Designing a minibinder for a MobB domain protein

How can a small helical protein cover a surface where oily side chains sit right beside charged ones? Burying the oily groups is favorable, but burying a charge without a partner is costly. That is the problem posed by this site on the molybdopterin-guanine dinucleotide biosynthesis protein B (MobB) domain-containing protein from Bacteroidia.

Target sequence: MAAKFENMLLVSGSGRNVGKTTFICRIITQNTAKKIVAIKITPHFHKTTFGLIPLHIAENYTVYEEIDRFSDKDTSLFLQAGAKRVFFIQAKDDQLEAAFGIVSTLIDPEQPVIIESAALRKIRVPNLYIFIQKKFETVKPSAHEMQKLADISVFSEEESFSIDPQTIQFNLTWKIHDHVAASH

Starting binder, 70 residues: NKYELYYIQYSERIEESKDDKSLLEIYKKALKDMMKEYLKEAKSEEERKLIKKVFKELIKLAEKFIKENS

The predicted pose of the binder on its target:
């Protein structure tokens, strides 16, 4: 339990299309030798797609493993980027402990984990929490509380980020590394 | 077709898990449930035959590795 939080990178954002998927994929690619587990968590229950293996189906939450490398789903893009395993959780906030607990039993407690979720922050304190927002857009009031909890805010502009995701590396913990001798 | 592409991906995942009997049992149950679900929604007899072919072969593969861990 405790070791998994030391290996947890949490990413959320101010809304759709702020570049979360691109950001996460670039981190995964930079760290492919580390056998990253990626997890996407949503409170929404949509019809599932081909390629999702049902690991646990309950009335109020679902846990899947994604194995389809050929679709444009976010979870498929994580696999294409080099994630070792990818999980997809559909759960409301009050079921998230149970749903996340199932994934915890299926992975090595020392493996690095990247999680796309705002809701998980309400029940876990990750090693590193990154909040992404578009550079020139107003953050909705509902997102302000999560933004304040983030260790770092990252500003996106198209596919560019104020912090280069390839400077984020896992070596026992998640850290942002200064890449350049000539910082500007 | 999509089922043949997914056979490749599912079989790779099963082979990567070949030494984990408890996970293979989870996968075997999931494959049986997926086959039933996809057969309910199939729109042609040709699609039904393909679903049965692909998922039965995947289930056999999982069962092979489960037996090898006995």
């Amino acid at each position: 339990m405790a070791a998994k939080f030391e290996n947890m990178l949490l990413v959320s954002g101010s809304g759709r299309n702020v570049g979360k998927t691109t950001f996460i994929c670039r981190i995964i690619t930079q760290n492919t030798a580390k056998k990253i587990v990626a997890i996407k968590i949503t409170p929404h229950f949509h019809k599932t797609t081909f390629g999702l293996i049902p690991l646990h189906i309950a009335e109020n939450y679902t846990v899947y493993e994604e194995i389809d490398r050929f679709s444009d789903k976010d979870t498929s893009l994580f696999l294409q980027a080099g994630a070792k395993r990818v999980f997809f959780i559909q759960a409301k906030d009050d079921q998230l402990e149970a749903a996340f607990g199932i994934v915890s039993t299926l992975i090595d407690p020392e493996q690095p984990v990247i999680i796309e979720s705002a809701a998980l922050r309400k029940i876990r304190v990750p090693n590193l929490y990154i909040f992404i927002q578009k550079k020139f857009e107003t953050v909705k009031p509902s997102a302000h509380e999560m933004q304040k909890l983030a260790d770092i805010s990252v500003f996106s502009e198209e596919e560019s980020f104020s912090i280069d995701p390839q400077t984020i590396q896992f070596n026992l913990t998640w850290k942002i590394h200064d890449h350049v001798a000539a910082s500007h | 077709n999509k089922y043949e592409l997914y056979y490749i991906q599912y079989s790779e995942r099963i082979e990567e898990s070949k030494d984990d009997k408890s996970l293979l049992e989870i996968y075997k149950k999931a494959l049986k449930d997926m086959m039933k679900e996809y057969l309910k929604e199939a729109k042609s007899e040709e699609e039904r035959k393909l679903i049965k072919k692909v998922f039965k072969e995947l289930i056999k593969l999982a069962e092979k590795f489960i037996k090898e861990n006995s």

Every structure and binding effect described here is computed, and none is measured.

On the target, Ile53, Pro54 and Leu55 form a nonpolar stretch of strand, with Glu65 and Arg85 nearby and loops supplying Phe50, Ile67 and Phe70. The binder's first helix lies mainly against the loops, and its second against the strand. Every mutation is in the binder, and each design is built on the running best and compared with it.

Q: What happens with aspartate 33 to leucine and isoleucine 51 to valine?

A: Computed binding goes up, and this becomes the running best. Asp33, in the second helix, has no lasting target contact, whereas leucine rests against target Pro54, a nonpolar ring that suits it. Position 51, in the third helix, stays off the interface. Leucine is the likelier cause, though neither mutation is tried alone.

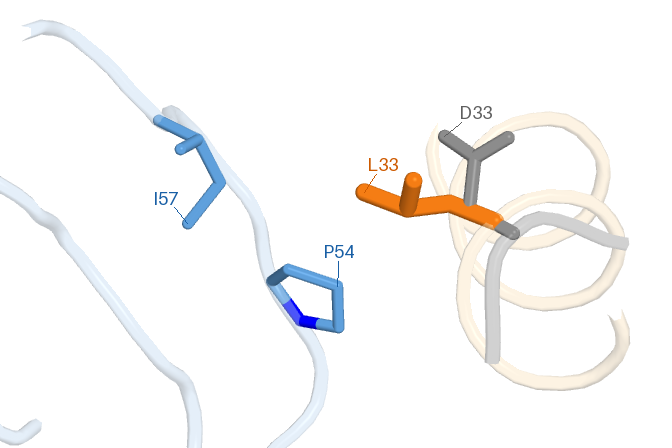
Aspartate 33 to leucine near target Pro54 and Ile57, with the old side chain gray, the new one orange and target residues blue. In every panel, a dashed line is a polar contact in that particular model; only those that persist from model to model count as bonds in the text.

Q: How does the binder fare with leucine 23 to methionine and tyrosine 38 to lysine?

A: The pair is expected to help, and both are carried forward. In the second helix, Leu23 grazes target Arg85 and Leu106, and flexible methionine also brushes Leu55. Lys38 gives up tyrosine's faint touch on target Phe50, while binder Tyr10 gains contact with target Gly51. These small shifts do not reveal which mutation matters.

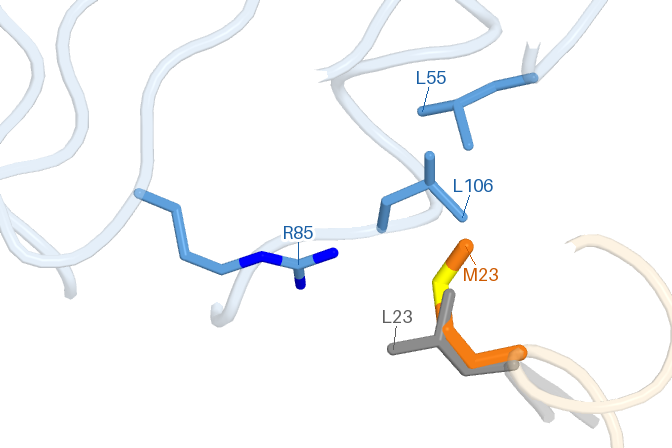
Leucine 23 to methionine near target Leu55, Arg85 and Leu106.

Q: What about alanine 30 to tyrosine?

A: This is predicted to be harmful. Ala30, in the second helix, sits against target Pro54. Tyrosine adds contact with Ile53 and a hydrogen bond to the Gly51 backbone, but binder Tyr10 loses its hold on those same target residues. Despite gains elsewhere, including a salt bridge from binder Glu16 to target Lys84, the ring seems to crowd a snug spot.

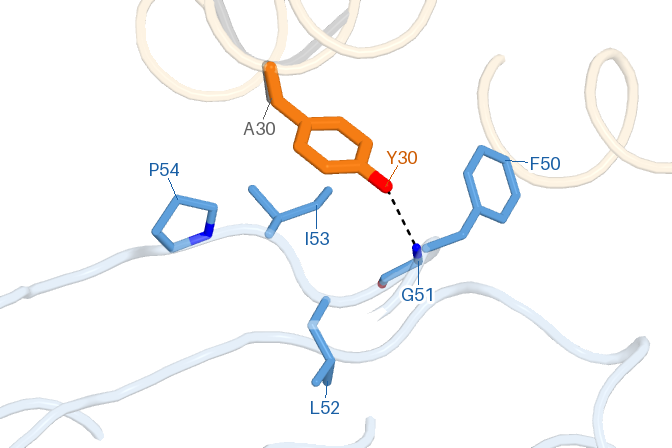
Alanine 30 to tyrosine near target Phe50 through Pro54, with the old binder laid onto the new pose.

Q: What follows from arginine 13 to tryptophan with alanine 30 to tryptophan?

A: The design is far less likely to bind, by the model, and has no reliable placement. Arg13, in the first helix, normally forms a salt bridge with target Glu65 and leans on Ile67. Tryptophan cannot supply that charge, and it is very bulky for position 30. Either could be responsible.

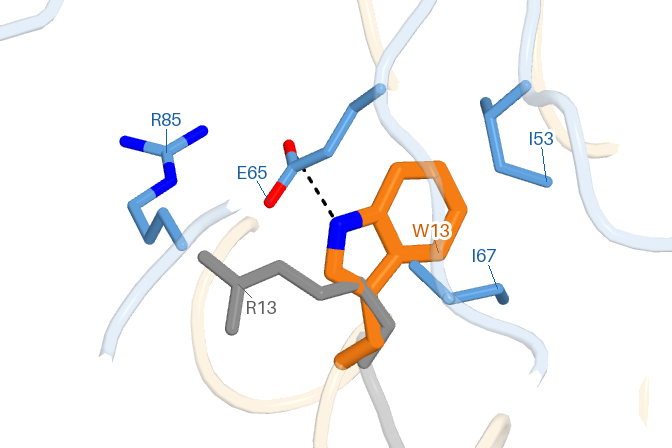
Arginine 13 to tryptophan near target Ile53, Glu65, Ile67 and Arg85.

Q: And tyrosine 27 to tryptophan with alanine 30 to glutamine?

A: Computed binding falls steeply, and no trustworthy pose emerges. In the running best, Tyr27 of the second helix covers target Ile53 and Leu55 and hydrogen bonds to Glu65 and Arg85. Tryptophan lacks its hydroxyl, while glutamine brings a longer, polar side chain to target Pro54. This pair cannot separate the two effects.

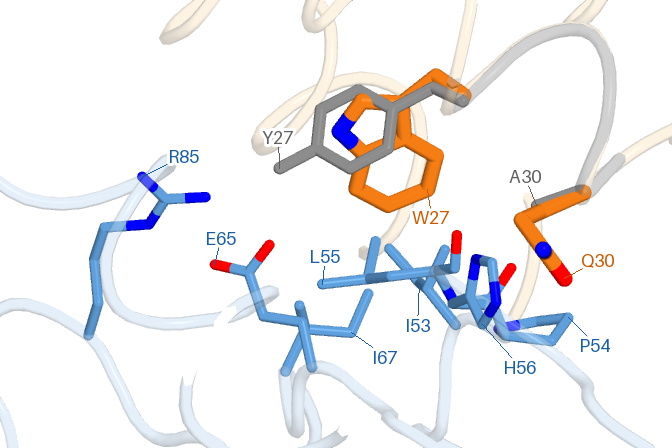
Tyrosine 27 to tryptophan and alanine 30 to glutamine, laid onto the earlier pose near target Ile53, Pro54, Leu55, Glu65 and Arg85.

Q: What do alanine 30 to asparagine and leucine 33 to asparagine do?

A: They are expected to hurt badly. Asn30 touches target Ile53 and Pro54, but Asn33 loses leucine's contact with Pro54, and binder Tyr10 lets go of target Phe50 and Gly51. Polar amides are probably poor partners for this oily stretch.

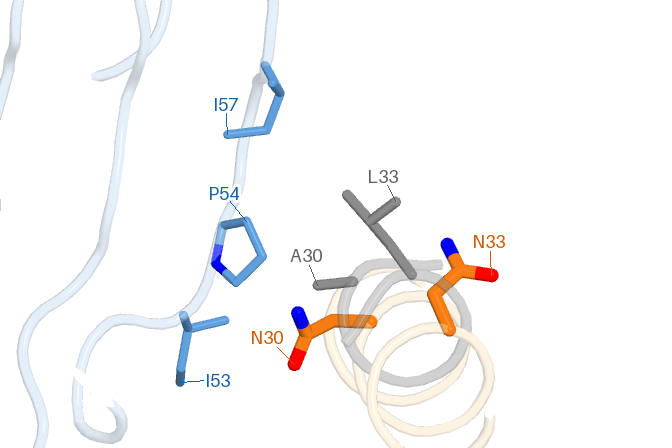
Alanine 30 and leucine 33, each to asparagine, near target Ile53, Pro54 and Ile57.

Q: Where do lysine 2 to valine and arginine 13 to aspartate leave the binder?

A: It scores far below the running best in the model, and adopts a different pose in which neither new residue holds the target. Lys2, early in the first helix, only skims target Phe50 beforehand. The charge reversal is the stronger suspect, since in the old pose aspartate would face the negative target Glu65.

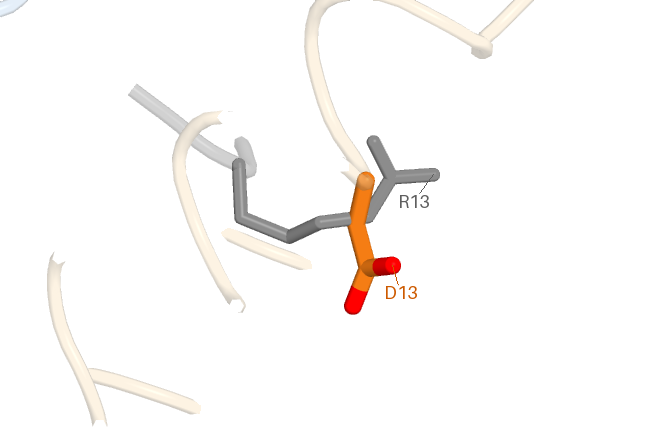
Arginine 13 to aspartate, with the old binder laid onto the new pose and no target residue close enough to draw.

Q: What is the effect of isoleucine 26 to tryptophan?

A: Computed binding goes down. Ile26, in the second helix, meets target Leu55. Tryptophan keeps that contact and reaches Ile102 and Leu106, and binder Met23 also settles against Leu106. The contacts do not explain the drop, and they show that touching more of the target guarantees nothing.

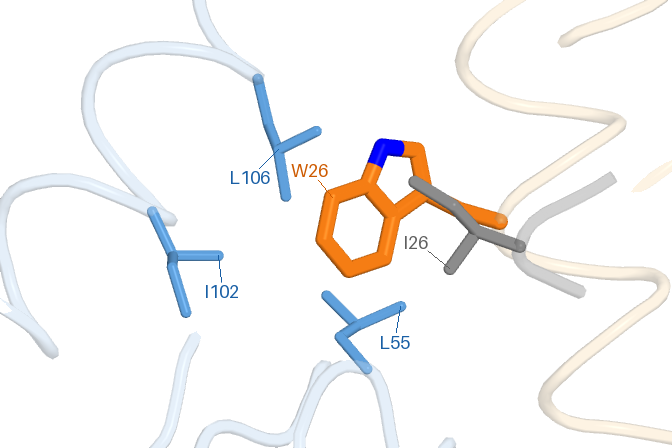
Isoleucine 26 to tryptophan near target Leu55, Ile102 and Leu106.

Q: How about tyrosine 10 to leucine with arginine 13 to aspartate?

A: The model finds this much less likely to bind, and cannot place it with confidence. Tyr10, in the first helix, spans target Phe50, Gly51, Ile53 and Ile67, and hydrogen bonds to the Gly51 backbone. Leucine has less reach and no hydroxyl, but its effect cannot be told apart from the loss of the Arg13 salt bridge.

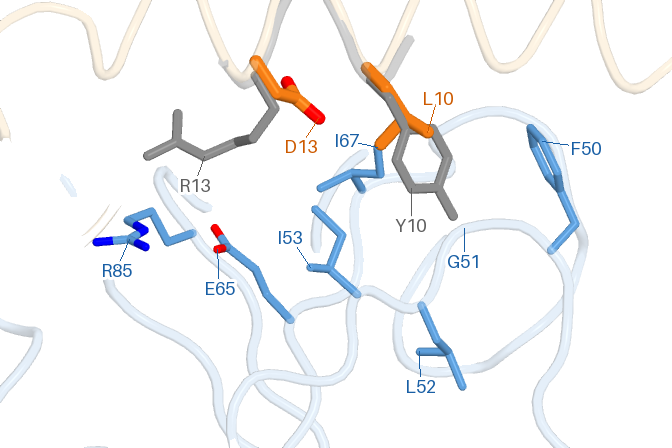
Tyrosine 10 to leucine and arginine 13 to aspartate, laid onto the earlier pose near target Phe50, Gly51, Ile53, Glu65 and Ile67.

Q: What does alanine 30 to glutamine do alone?

A: It is predicted to be very harmful, leaving no dependable pose. The close fit of alanine's methyl group against target Pro54 apparently cannot accommodate glutamine. This mutation could account for the earlier result with Trp27, so that design says little about tryptophan itself.

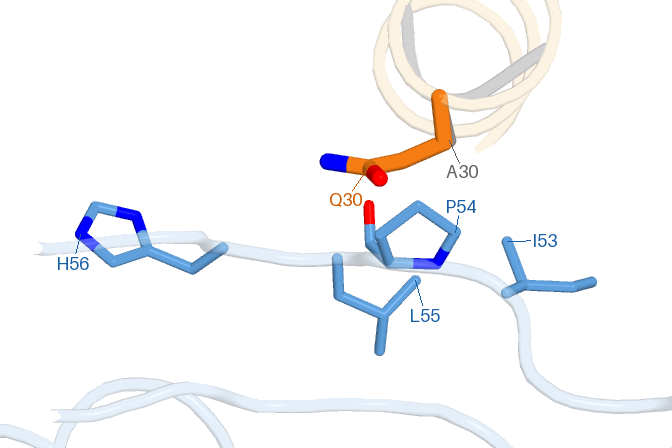
Alanine 30 to glutamine, laid onto the earlier pose near target Ile53, Pro54, Leu55 and His56.

Q: What comes of glutamine 9 to phenylalanine with arginine 13 to glutamine?

A: Computed binding drops sharply, and the placement becomes uncertain. Gln9, in the first helix, lies against target Phe50 and Phe70, plausible neighbors for a ring. Glutamine at 13 is polar but uncharged, so it cannot form the salt bridge to target Glu65. That loss may dominate, though it is not isolated.

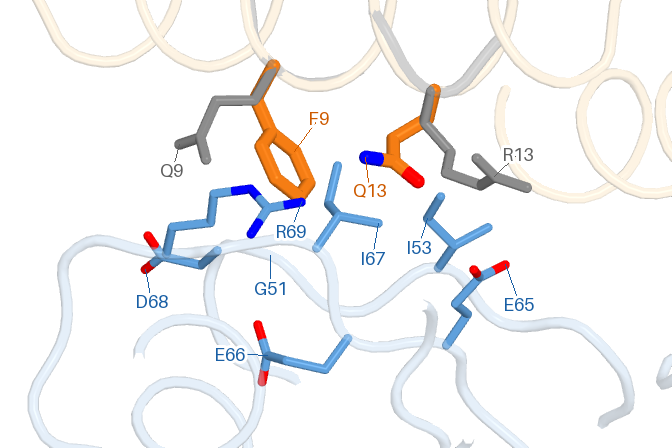
Glutamine 9 to phenylalanine and arginine 13 to glutamine, laid onto the earlier pose near target Ile53 and Glu65 through Arg69.

Q: And glutamine 9 to tryptophan?

A: This is predicted to be harmless but no improvement, so it is not kept. Tryptophan retains target Phe70 and trades Phe50 for Asp68, while binder Tyr10 loses target Gly51. Position 9 seems to have room for a large ring.

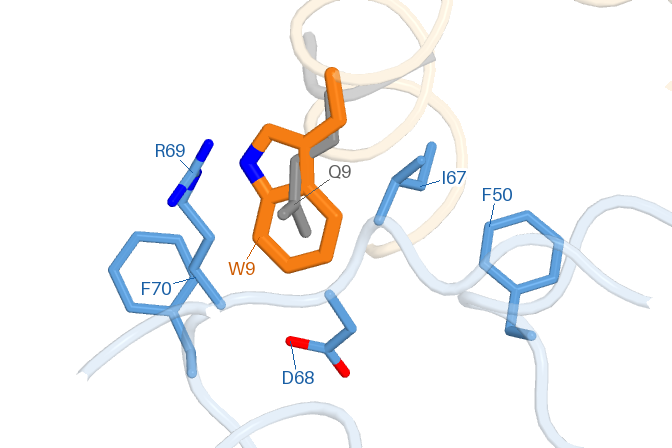
Glutamine 9 to tryptophan near target Phe50, Ile67, Asp68, Arg69 and Phe70.

Q: What results from alanine 30 to arginine and methionine 34 to glutamine?

A: The model scores the design well below the running best. Arg30 contacts target Ile53 and Pro54 and hydrogen bonds to the Pro54 backbone. One helical turn along, however, Gln34 hardly reaches the proline that methionine covers, and binder Tyr10 loses target Phe50 and Gly51. The new bond probably cannot repay the disturbed nonpolar packing.

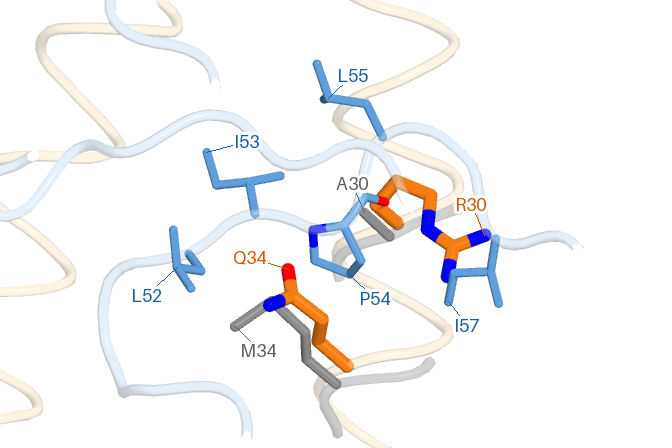
Alanine 30 to arginine and methionine 34 to glutamine near target Leu52 through Leu55 and Ile57.

Q: How do arginine 13 to methionine and leucine 33 to alanine compare?

A: Together they are expected to hurt greatly, and no convincing pose remains. Methionine offers a long chain without the charge that pairs with target Glu65, and alanine is probably too short to replace leucine on target Pro54. Their separate costs are unknown.

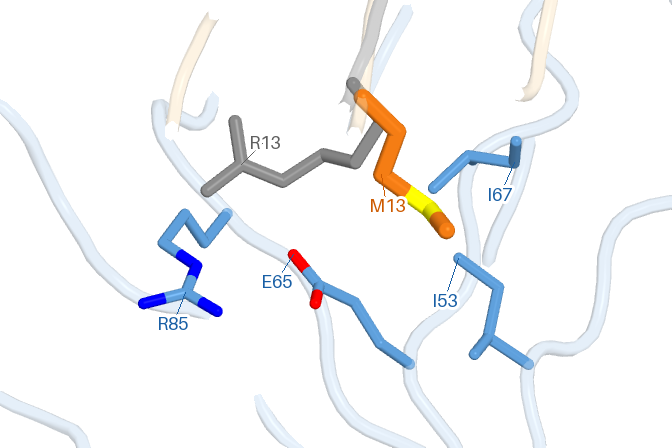
Arginine 13 to methionine, laid onto the earlier pose near target Ile53, Glu65, Ile67 and Arg85.

Q: What about tyrosine 10 to glutamine with leucine 33 to asparagine?

A: Binding is much less likely, by the model, and the pose changes. Gln10 keeps only a trace of contact with target Ile67, and Asn33 meets Phe50 instead of Pro54. Making a nonpolar contact polar on each helix plausibly loosens both.

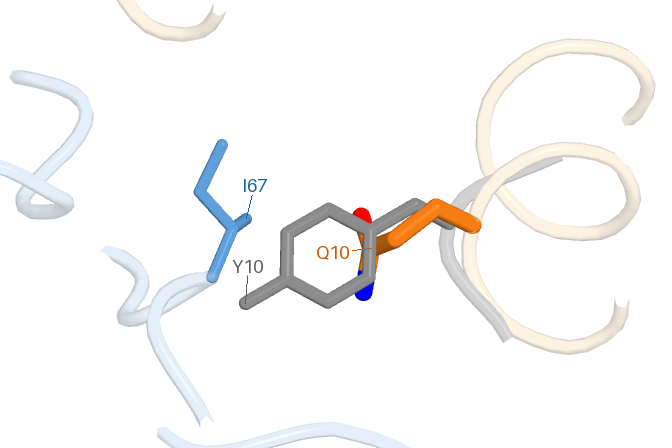
Tyrosine 10 to glutamine near target Ile67, with the old binder laid onto the new pose.

Q: What happens with tyrosine 27 to methionine?

A: Computed binding goes far down. Methionine still touches target Ile53 but loses Leu55 and the hydrogen bonds to Glu65 and Arg85. Binder Leu33 and Met34 also come away from target Pro54. Tyrosine seems to anchor the second helix by serving oily and charged neighbors at once.

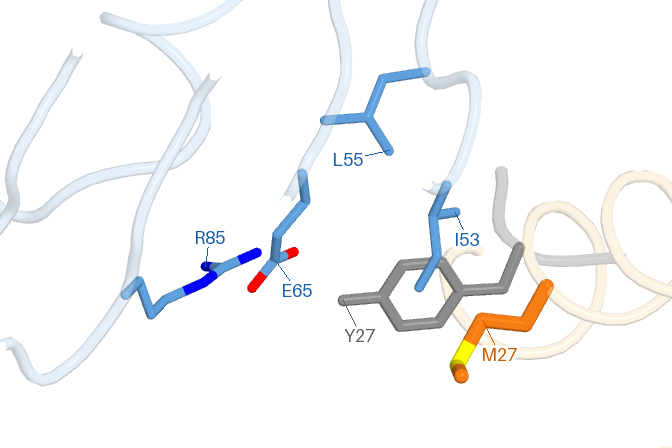
Tyrosine 27 to methionine near target Ile53, Leu55, Glu65 and Arg85.

Q: What follows from leucine 5 to methionine with alanine 30 to phenylalanine?

A: The pair is predicted to be strongly harmful, with no secure placement. Leu5, in the first helix, touches target Phe50, and methionine is a mild substitute. A ring at position 30 is the likelier culprit, suggesting that size matters beside target Pro54 even for a nonpolar side chain.

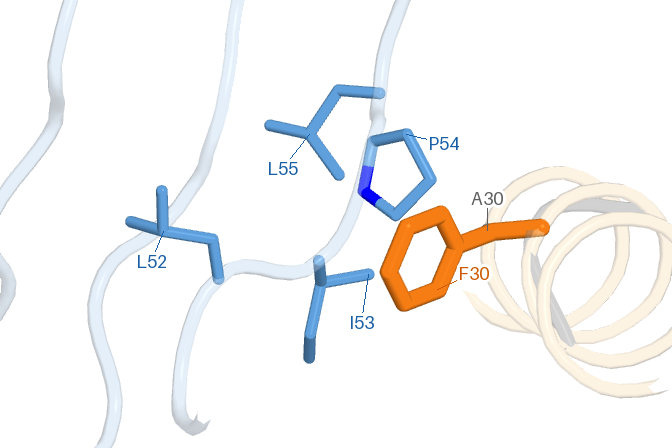
Alanine 30 to phenylalanine, laid onto the earlier pose near target Leu52 through Leu55.

Q: What does tyrosine 6 to phenylalanine do?

A: It is predicted to be helpful and becomes the running best. This first-helix ring keeps target Phe50 and gains Ile67. Tyrosine's hydroxyl has no hydrogen bond to the target in the preceding best, so removing it may let the ring nestle among oily neighbors. Binder Tyr10 loses target Phe50 and Gly51, so those contacts appear dispensable.

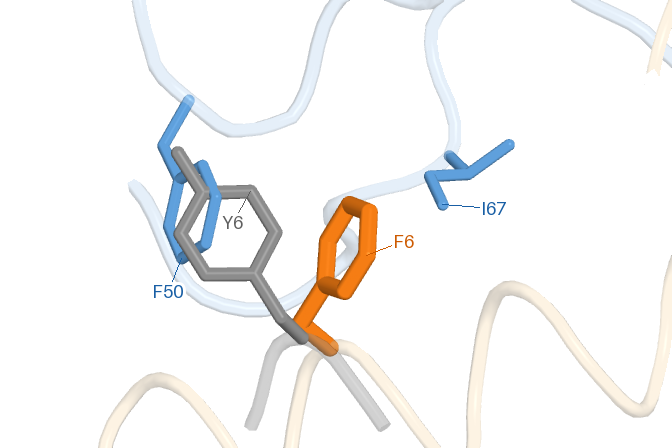
Tyrosine 6 to phenylalanine near target Phe50 and Ile67.

The best design overall carries Phe6, Met23, Leu33, Lys38 and Val51. The model places it confidently and scores it far above the start. In this pose, binder Lys38 does rest on target Phe50, and binder Glu12 forms a salt bridge with target Arg69.

Final binder: NKYELFYIQYSERIEESKDDKSMLEIYKKALKLMMKEKLKEAKSEEERKLVKKVFKELIKLAEKFIKENS

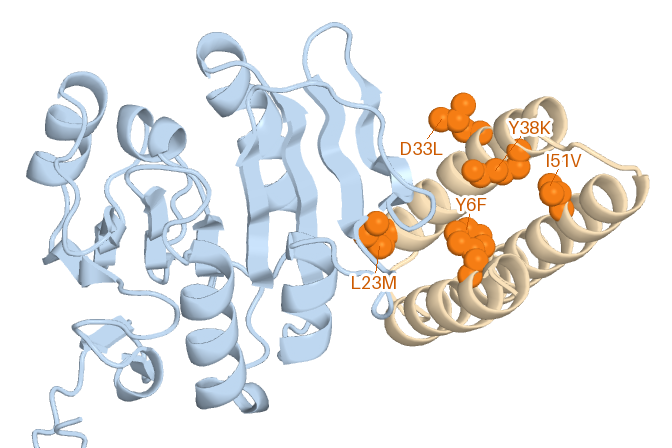
The final complex, with the target pale blue, the binder pale orange and side chains that differ from the start as orange spheres.

For this target, the predictions favor nonpolar cover with well-placed polar partners. On the binder's first helix, that means phenylalanine at 6 against target Phe50 and Ile67, tyrosine at 10 over Ile53 and Ile67, and arginine at 13 paired with Glu65, although 10 and 13 are only ever changed alongside other positions. On the second helix, they favor tyrosine at 27, covering target Ile53 and Leu55 while bonding to Glu65 and Arg85. Target Pro54 is best surrounded by a small alanine at 30 and, on evidence from paired mutations, nonpolar leucine and methionine at 33 and 34.

The predictions argue against anything larger than alanine at 30, polar groups at 33 and 34, removing the positive charge at 13, methionine at 27 and tryptophan at 26. Bulk is tolerated at 9, but brings no computed gain.